# Fitting a nanobody to a leucine patch with charged edges

A binding site that mixes oily and charged side chains poses an awkward chemical problem. The binder has to cover the nonpolar surface closely without cutting off nearby charges from water or from a suitable partner. The site here, on a TetR family transcriptional regulator C-terminal domain-containing protein from Streptosporangiales, is of this kind: its helices display leucines and alanines alongside glutamates and arginines.

All the structures and binding effects described here are computed predictions, not measurements.

Target sequence: MPVAEVAELAARLVHAELREDRRRTLARYELALEATRRPELRALYDARGRHFRRTAVALLAAAGSNDPERHGDRLVAFAEGLMFYALAGAGAEPGLDDLRTAVRDFLNGVLR

Starting nanobody: EVQLVESGGGLVQAGGSLRLSCVASGITSGLEFVAWYRQPPGNERDWVATILGEVTVYADSVKGRFTVSRDNAKNTLYLQMNSLEPEDTATYYCWDHDEKIWGQGTLVTVSS

In silico complex, binder last:
Amino acid sequence: MPVAEVAELAARLVHAELREDRRRTLARYELALEATRRPELRALYDARGRHFRRTAVALLAAAGSNDPERHGDRLVAFAEGLMFYALAGAGAEPGLDDLRTAVRDFLNGVLR
Amino acid sequence: EVQLVESGGGLVQAGGSLRLSCVASGITSGLEFVAWYRQPPGNERDWVATILGEVTVYADSVKGRFTVSRDNAKNTLYLQMNSLEPEDTATYYCWDHDEKIWGQGTLVTVSS
Repeated sequence: MPVAEVAELAARLVHAELREDRRRTLARYELALEATRRPELRALYDARGRHFRRTAVALLAAAGSNDPERHGDRLVAFAEGLMFYALAGAGAEPGLDDLRTAVRDFLNGVLR
Repeated sequence: EVQLVESGGGLVQAGGSLRLSCVASGITSGLEFVAWYRQPPGNERDWVATILGEVTVYADSVKGRFTVSRDNAKNTLYLQMNSLEPEDTATYYCWDHDEKIWGQGTLVTVSS
């Protein structure tokens, strides 16, 4: 699958996540922080994390990665960083074209 | 045991239409991340289209002519092919990115 089309899929998924109710997405980050302190919440947060990771690993495999597990983890970290920066940090919310560029730059960096 | 079975291939004249089906059995992922590929005679397998969640992407060569759809109740992925050209002649395969399996393929021949 061409890298540009993998980037399109990933960018659209991140953009859709940003367009969900801001309160719901921020609640997910609050749950993440609570799970570090309250072990009974760990399983709820980890279940969603596994879904994101599985999808990211499959995307990197589709792009022809030689290490989809490791590159998939990095893609999740990268995407979560973009979303957190936009929703809770100092960044403006990125548009879809900004996300396409960011994910393409990421993929070009890990796929050599 | 997970299986993908393609059907609907055949001989069609240029300008014609065909609808391919890919029926999944034993699948637990719900056809979340699935694709169509094709292998022209004597050539490598080329990417055609992918559906991930609600997002669909297409190869440039098929945009506007081919449409991917999914019926989760029937565990079936479809490829509607319109305005067929002789260059579309190939064996068409479905691929499940989560299960990492191919179907057996269905032959499409487009005559001038």

Residues are numbered sequentially along each chain, not by an antibody scheme. Of the nanobody's three binding loops, CDR1 sits against target Ala58 and Leu59, CDR2 covers the area around target Leu9 and Leu13, and CDR3 reaches target Ala62. Binder Trp47, in the framework, meets target Met1, Pro2 and Glu5. A script chooses the swaps, and each variant is built on the best design so far and compared with it.

## CDR1 and CDR2 over the leucines

The first variant is L52W/V57R. Binder Leu52 rests on target Leu9, Leu13, Thr55 and Leu59, while binder Val57 lies against target Glu8 and Leu9. The pair is computed to be strongly unfavorable, and no reliable bound structure emerges. Both replacements are much larger, so crowding is plausible, but their effects cannot be separated.

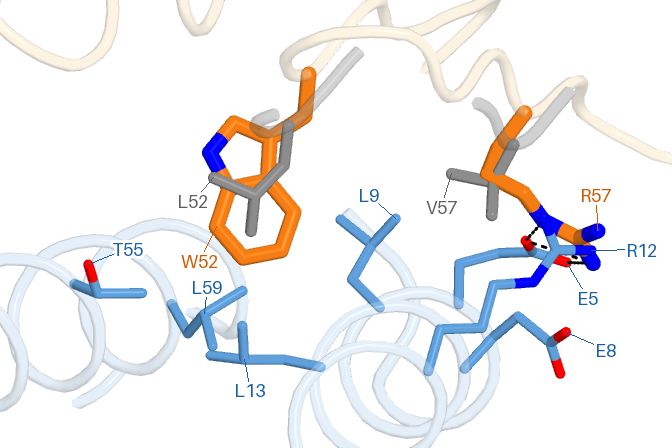
L52W/V57R near target Glu8, Leu9, Leu13 and Leu59, with old side chains in gray, new ones in orange and target residues in blue. These views use one predicted model apiece and draw its polar contacts as dashes; a bond that most other predictions lack is treated as absent in the text.

F33S/T50I changes binder Phe33, which touches target Ala58 and Leu59, and binder Thr50, which touches target Met1. This variant is also computed to be highly unfavorable. The nanobody's placement becomes uncertain. Serine may leave nonpolar surface uncovered, or isoleucine may fit poorly by the target's N-terminus.

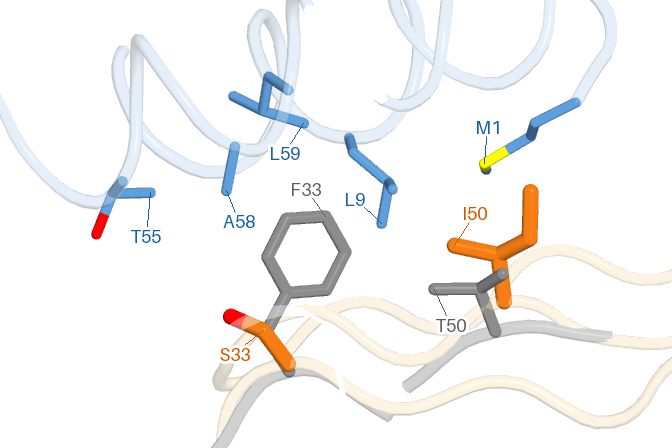
F33S/T50I laid onto the earlier design's pose, with target Met1, Ala58 and Leu59.

L52P alters just the binder leucine that spans target Leu9, Leu13, Thr55 and Leu59. By itself, the swap is computed to be very unfavorable, leaving no dependable model of the complex. Proline has less reach and restricts the backbone, so it probably costs packing, distorts CDR2, or both.

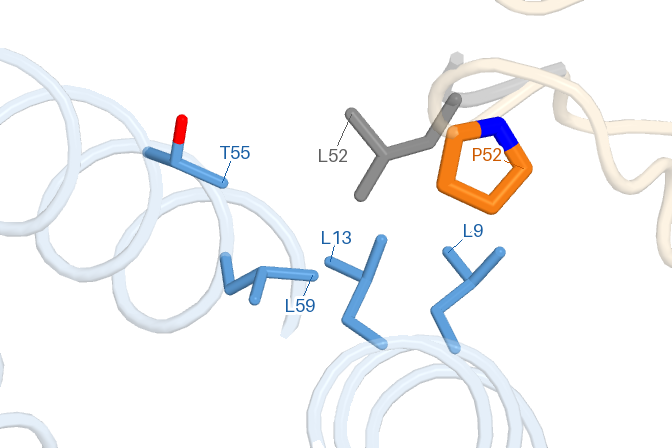
L52P overlaid on the earlier pose, among target Leu9, Leu13, Thr55 and Leu59.

Next comes E32N/F33P/V55I. In the binder, Glu32 has no steady partner, Phe33 meets target Ala58 and Leu59, and Val55 meets target Leu9 and Arg12. The combination is computed to be strongly unfavorable. With no trustworthy binding geometry, the contacts cannot say which swap is responsible.

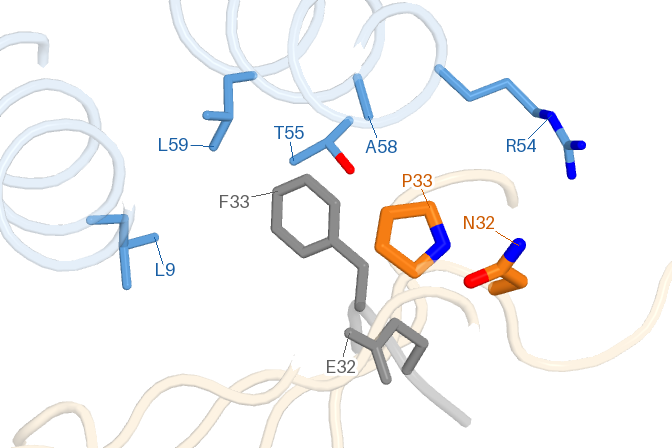
E32N and F33P with target Arg54, Thr55, Ala58 and Leu59.

## The charged edges

D98N turns a CDR3 aspartate, which only grazes target Arg54, into its neutral amide. The swap is computed to be favorable and joins the best design so far. Binder Asn98 now rests against that arginine. Giving up a negative charge beside a positive one may seem odd, but the aspartate makes no steady salt bridge, and an amide may be cheaper to withdraw from water.

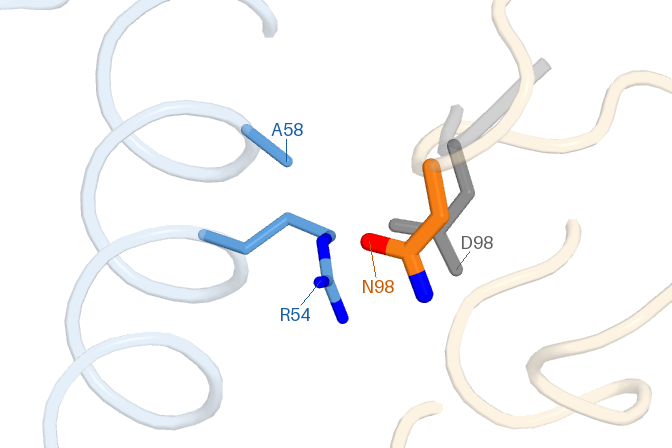
D98N beside target Arg54 and Ala58.

F33E/V55I/V57I puts an acid in place of the ring over target Ala58 and Leu59. It also enlarges two CDR2 valines that together touch target Glu5, Glu8, Leu9 and Arg12. The result is computed to be severely unfavorable, with no clear docking position. A carboxylate against nonpolar surface is a reasonable suspect, though the isoleucines may contribute.

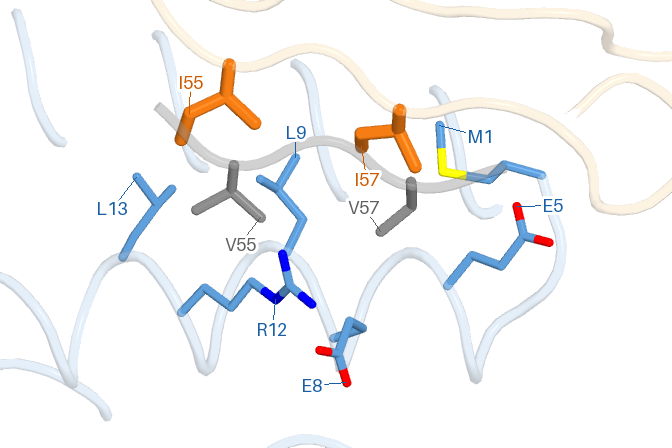
V55I and V57I facing target Glu5, Glu8, Leu9, Arg12 and Leu13.

L52R/V57K introduces positive charges at binder Leu52, on the target's leucines, and binder Val57, by target Glu5, Glu8 and Leu9. Together they are computed to be strongly unfavorable. No convincing complex forms in the model. Any attraction to the glutamates may be outweighed by the cost of burying charge against the leucines.

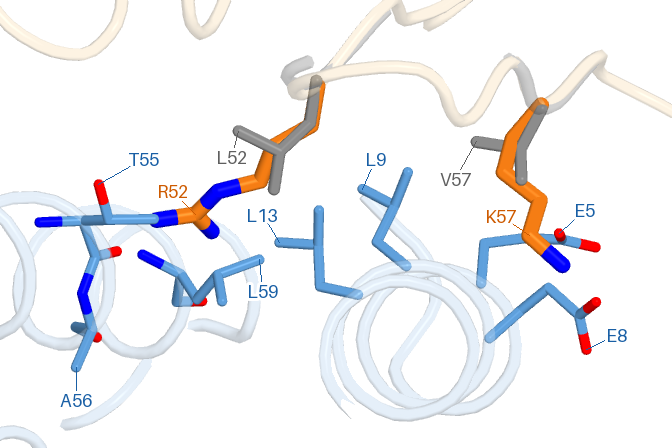
L52R/V57K placed on the earlier pose, near target Glu5, Glu8, Leu9, Leu13 and Leu59.

## From the target's N-terminus across the nonpolar patch

In V55I/H97Y, the binder's outgoing valine touches target Leu9 and Arg12, and its histidine just brushes target Ala58 and Ala62. This variant is computed to be favorable, so both swaps are carried forward with D98N.

Binder Ile55 keeps the valine's partners and adds target Leu13, while binder Tyr97 settles against target Met1 and Ala62. Elsewhere, binder Phe33 reaches target Leu9, and binder Tyr37 hydrogen-bonds to the backbone of target Met1. Fuller coverage of nonpolar surface probably helps, although neither swap can claim the gain alone.

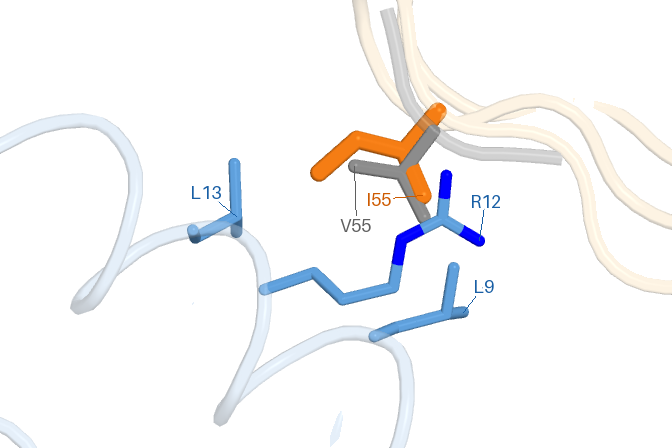
V55I alongside target Leu9, Arg12 and Leu13.

F33L/T56P replaces binder Phe33, now touching target Met1, Leu9, Ala58 and Leu59, and binder Thr56, whose backbone hydrogen-bonds to target Arg12. The change is computed to be about neutral and is not kept. Binder Leu33 holds on to target Ala58 and Leu59, and binder Val57 picks up target Glu5. The proline preserves the hydrogen bond, presumably because it still offers a backbone carbonyl.

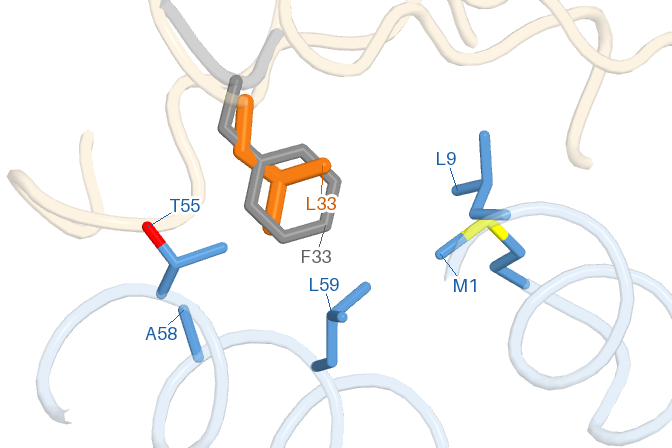
F33L with target Met1, Leu9, Ala58 and Leu59.

F33W/Y97F/N98Y changes the same phenylalanine, the tyrosine on target Met1 and Ala62, and the asparagine that now only skims target Arg54 and Ala58. The trio is computed to be highly unfavorable.

Binder Tyr98 lies against target Arg54, Thr55 and Ala58 and hydrogen-bonds to the threonine, while binder Phe97 keeps its predecessor's partners. However, binder Trp33 lacks the contact with target Met1, binder Leu52 loses target Thr55, and binder Ile55 loses target Leu9. The added bulk may be nudging CDR2 out of place.

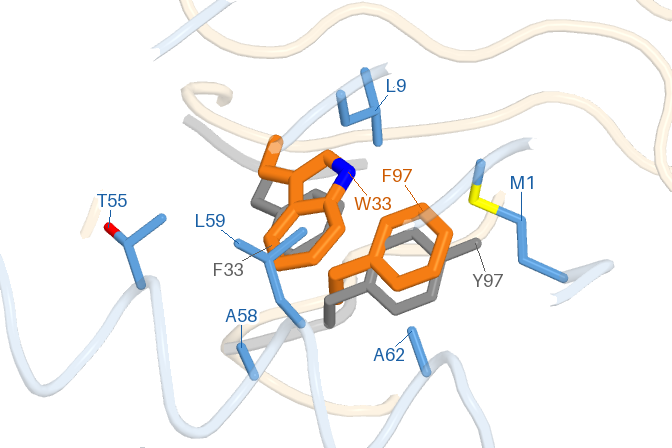
F33W and Y97F among target Met1, Leu9, Ala58, Leu59 and Ala62.

L52Q/N98Y pairs that same swap near target Arg54 with a polar replacement for the binder leucine on target Leu9, Leu13, Thr55 and Leu59. Its computed effect is roughly neutral, and the best design so far stands. Binder Tyr98 repeats its contacts, but binder Gln52 keeps only target Leu9 and Leu13, and binder Val57 leaves target Glu8 and Leu9. Gains in CDR3 may offset losses in CDR2.

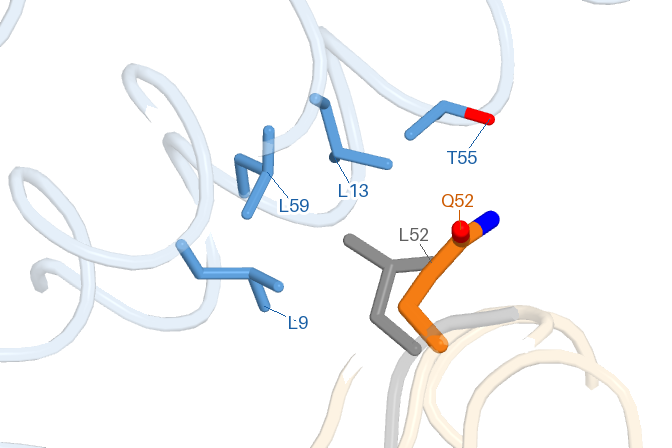
L52Q near target Leu9, Leu13, Thr55 and Leu59.

V34L lengthens a CDR1 side chain that has no consistent contact with the target. It is computed to be essentially neutral and is set aside. The leucine finds no target partner either, which probably explains why so little changes.

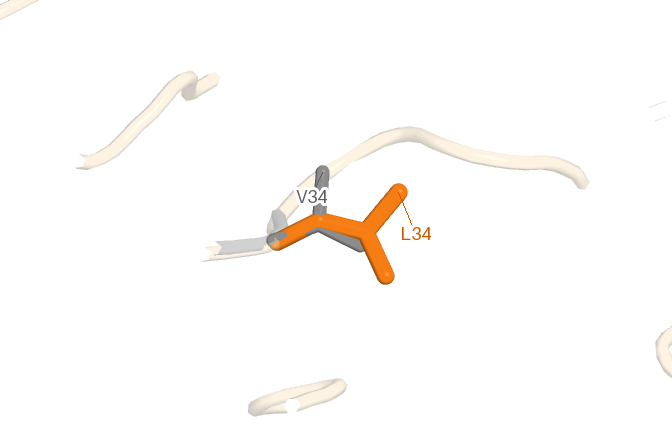
V34L, with no target residue close enough to be drawn.

F33Y/Y97H adds a hydroxyl to the ring on target Met1, Leu9, Ala58 and Leu59, and returns the tyrosine on target Met1 and Ala62 to histidine. These swaps are computed to be very unfavorable, and the bound arrangement becomes unreliable. An unpaired buried hydroxyl could be responsible, as could the loss of the larger CDR3 ring.

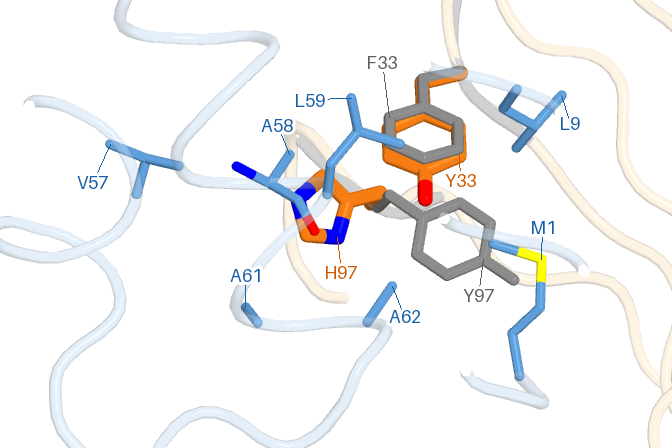
F33Y/Y97H superimposed on the earlier pose, with target Met1, Leu9, Ala58, Leu59 and Ala62.

Y97E changes only the binder tyrosine that covers target Met1 and Ala62. The swap is computed to be strongly unfavorable. Binder Glu97 makes just glancing contact with target Ala58, Ala61 and Ala62. Binder Tyr37 loses its hydrogen bond to target Met1, and binder Asp60 ends up near the similarly charged target Glu5. This methionine and alanine surface seems to suit a broad, uncharged ring much better than a carboxylate.

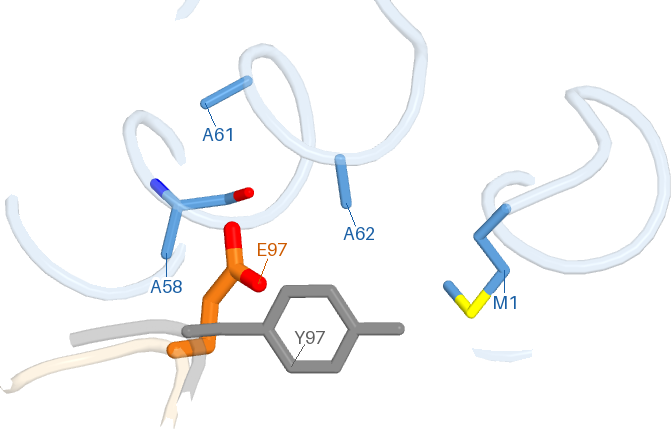
Y97E by target Met1, Ala58, Ala61 and Ala62.

## The loops around target His51, Arg54 and Thr55

S29K/L52I replaces a CDR1 serine in faint contact with target Arg54, and exchanges binder Leu52, on the target's leucines and Thr55, for its isomer. The variant is computed to be severely unfavorable, with no well-defined placement. Isoleucine branches closer to the backbone and may fit differently, while lysine may be repelled by the arginine.

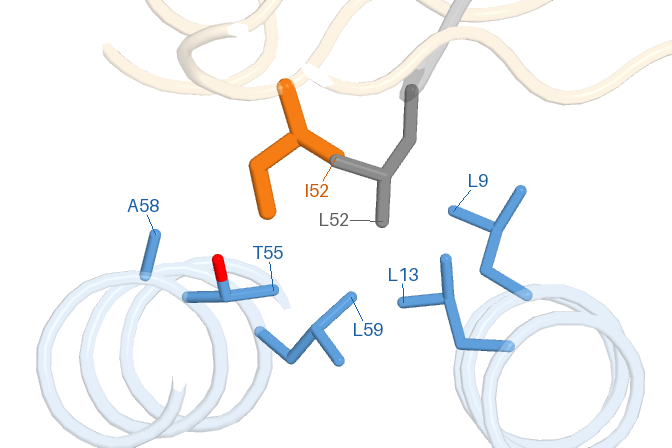
L52I with target Leu9, Leu13, Thr55 and Leu59.

F33P/V34L/G53Y removes the aromatic ring from target Met1, Leu9, Ala58 and Leu59, and enlarges binder Val34 and Gly53, neither of which steadily touches the target. The set is computed to be favorable, and all three swaps enter the best design so far.

Binder Pro33 meets target Thr55, and binder Tyr53 lies on target Leu13, while binder Leu34 still has no partner. In addition, binder Tyr97 reaches target Leu59, binder Val57 gains target Glu5, and the backbone of binder Asn98 hydrogen-bonds to target Arg54. The bond from binder Tyr37 to target Met1 is lost.

The interface appears to repack, with the tyrosines at 53 and 97 perhaps making up for the missing phenylalanine. F33P also featured in a strongly unfavorable variant earlier, so the company it keeps seems to matter.

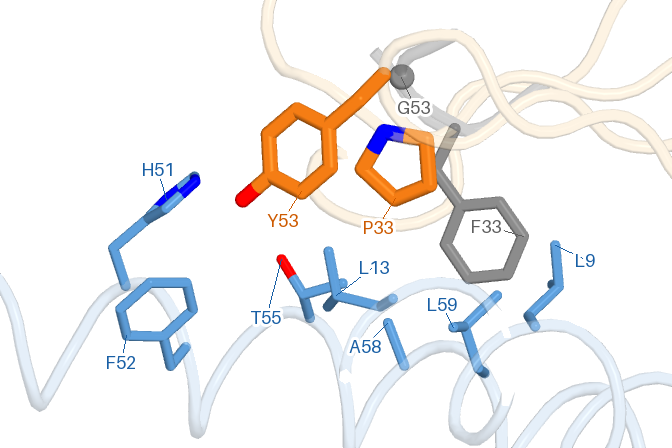
F33P and G53Y near target Leu9, Leu13, His51, Phe52, Thr55 and Leu59.

L31P replaces a CDR1 leucine that lightly brushes target His51. It is computed to be close to neutral and is not adopted. The proline makes no lasting contact, suggesting that this peripheral touch contributes little.

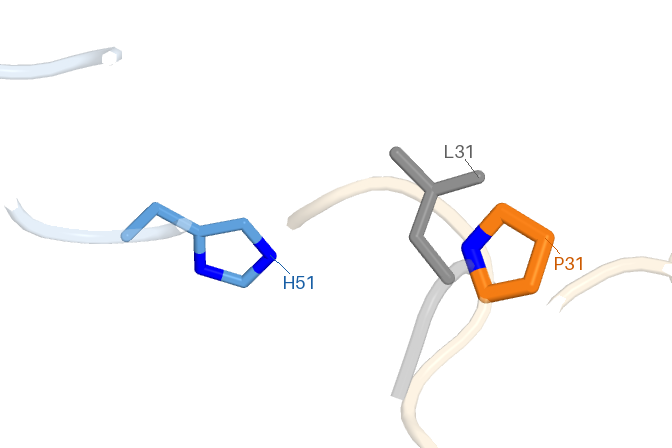
L31P next to target His51.

In L52F/V57H/E99Y, binder Leu52 starts on target Leu9 and Thr55, binder Val57 on target Glu5, Glu8 and Leu9, and binder Glu99 in a salt bridge with target Arg54. The swaps are computed to be highly unfavorable and yield no credible bound structure. Crowding under CDR2 and removal of the salt bridge are both plausible causes.

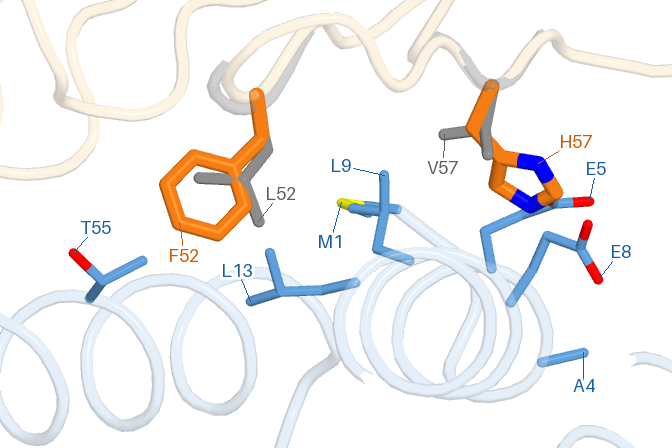
L52F and V57H laid onto the earlier pose, with target Glu5, Glu8, Leu9, Leu13 and Thr55.

## The interface as a whole

The overall best design carries F33P/V34L/G53Y/V55I/H97Y/D98N. It is computed to be far more favorable than the starting nanobody, and its interface is predicted with confidence.

Final sequence: EVQLVESGGGLVQAGGSLRLSCVASGITSGLEPLAWYRQPPGNERDWVATILYEITVYADSVKGRFTVSRDNAKNTLYLQMNSLEPEDTATYYCWDYNEKIWGQGTLVTVSS

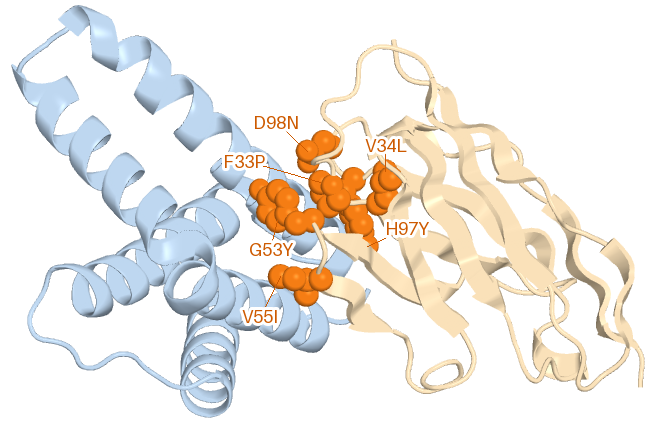
The final complex, with the target in pale blue, the binder in pale orange and side chains that differ from the start as orange spheres.

The predictions favor a closely fitted, uncharged cover for the target's nonpolar patch. CDR2 supplies much of it, with aliphatic Leu52, Ile55 and Val57 around target Leu9 and aromatic Tyr53 on target Leu13. Binder Trp47 and Thr50 hold the target's N-terminal end, and a tyrosine at binder position 97 spans target Met1, Ala58, Leu59 and Ala62. Binder position 33 accepts nonpolar phenylalanine, leucine or proline, given suitable accompanying residues.

Polar interactions are favored at the target's arginines. The backbone of binder Thr56 bonds to target Arg12, while binder Asn98 and Glu99 engage target Arg54, with the neutral amide preferred over aspartate at 98.

The clearest things to avoid are proline at binder position 52 and glutamate at 97, each computed to be strongly unfavorable alone. On the less direct evidence of combined swaps, the predictions also disfavor aromatic or positively charged side chains at binder positions 52 and 57, isoleucine at 52, and serine, glutamate, tyrosine or tryptophan at 33. They favor keeping charge at the rim, where it has a partner, and adding bulk only where the neighboring loops can stay seated.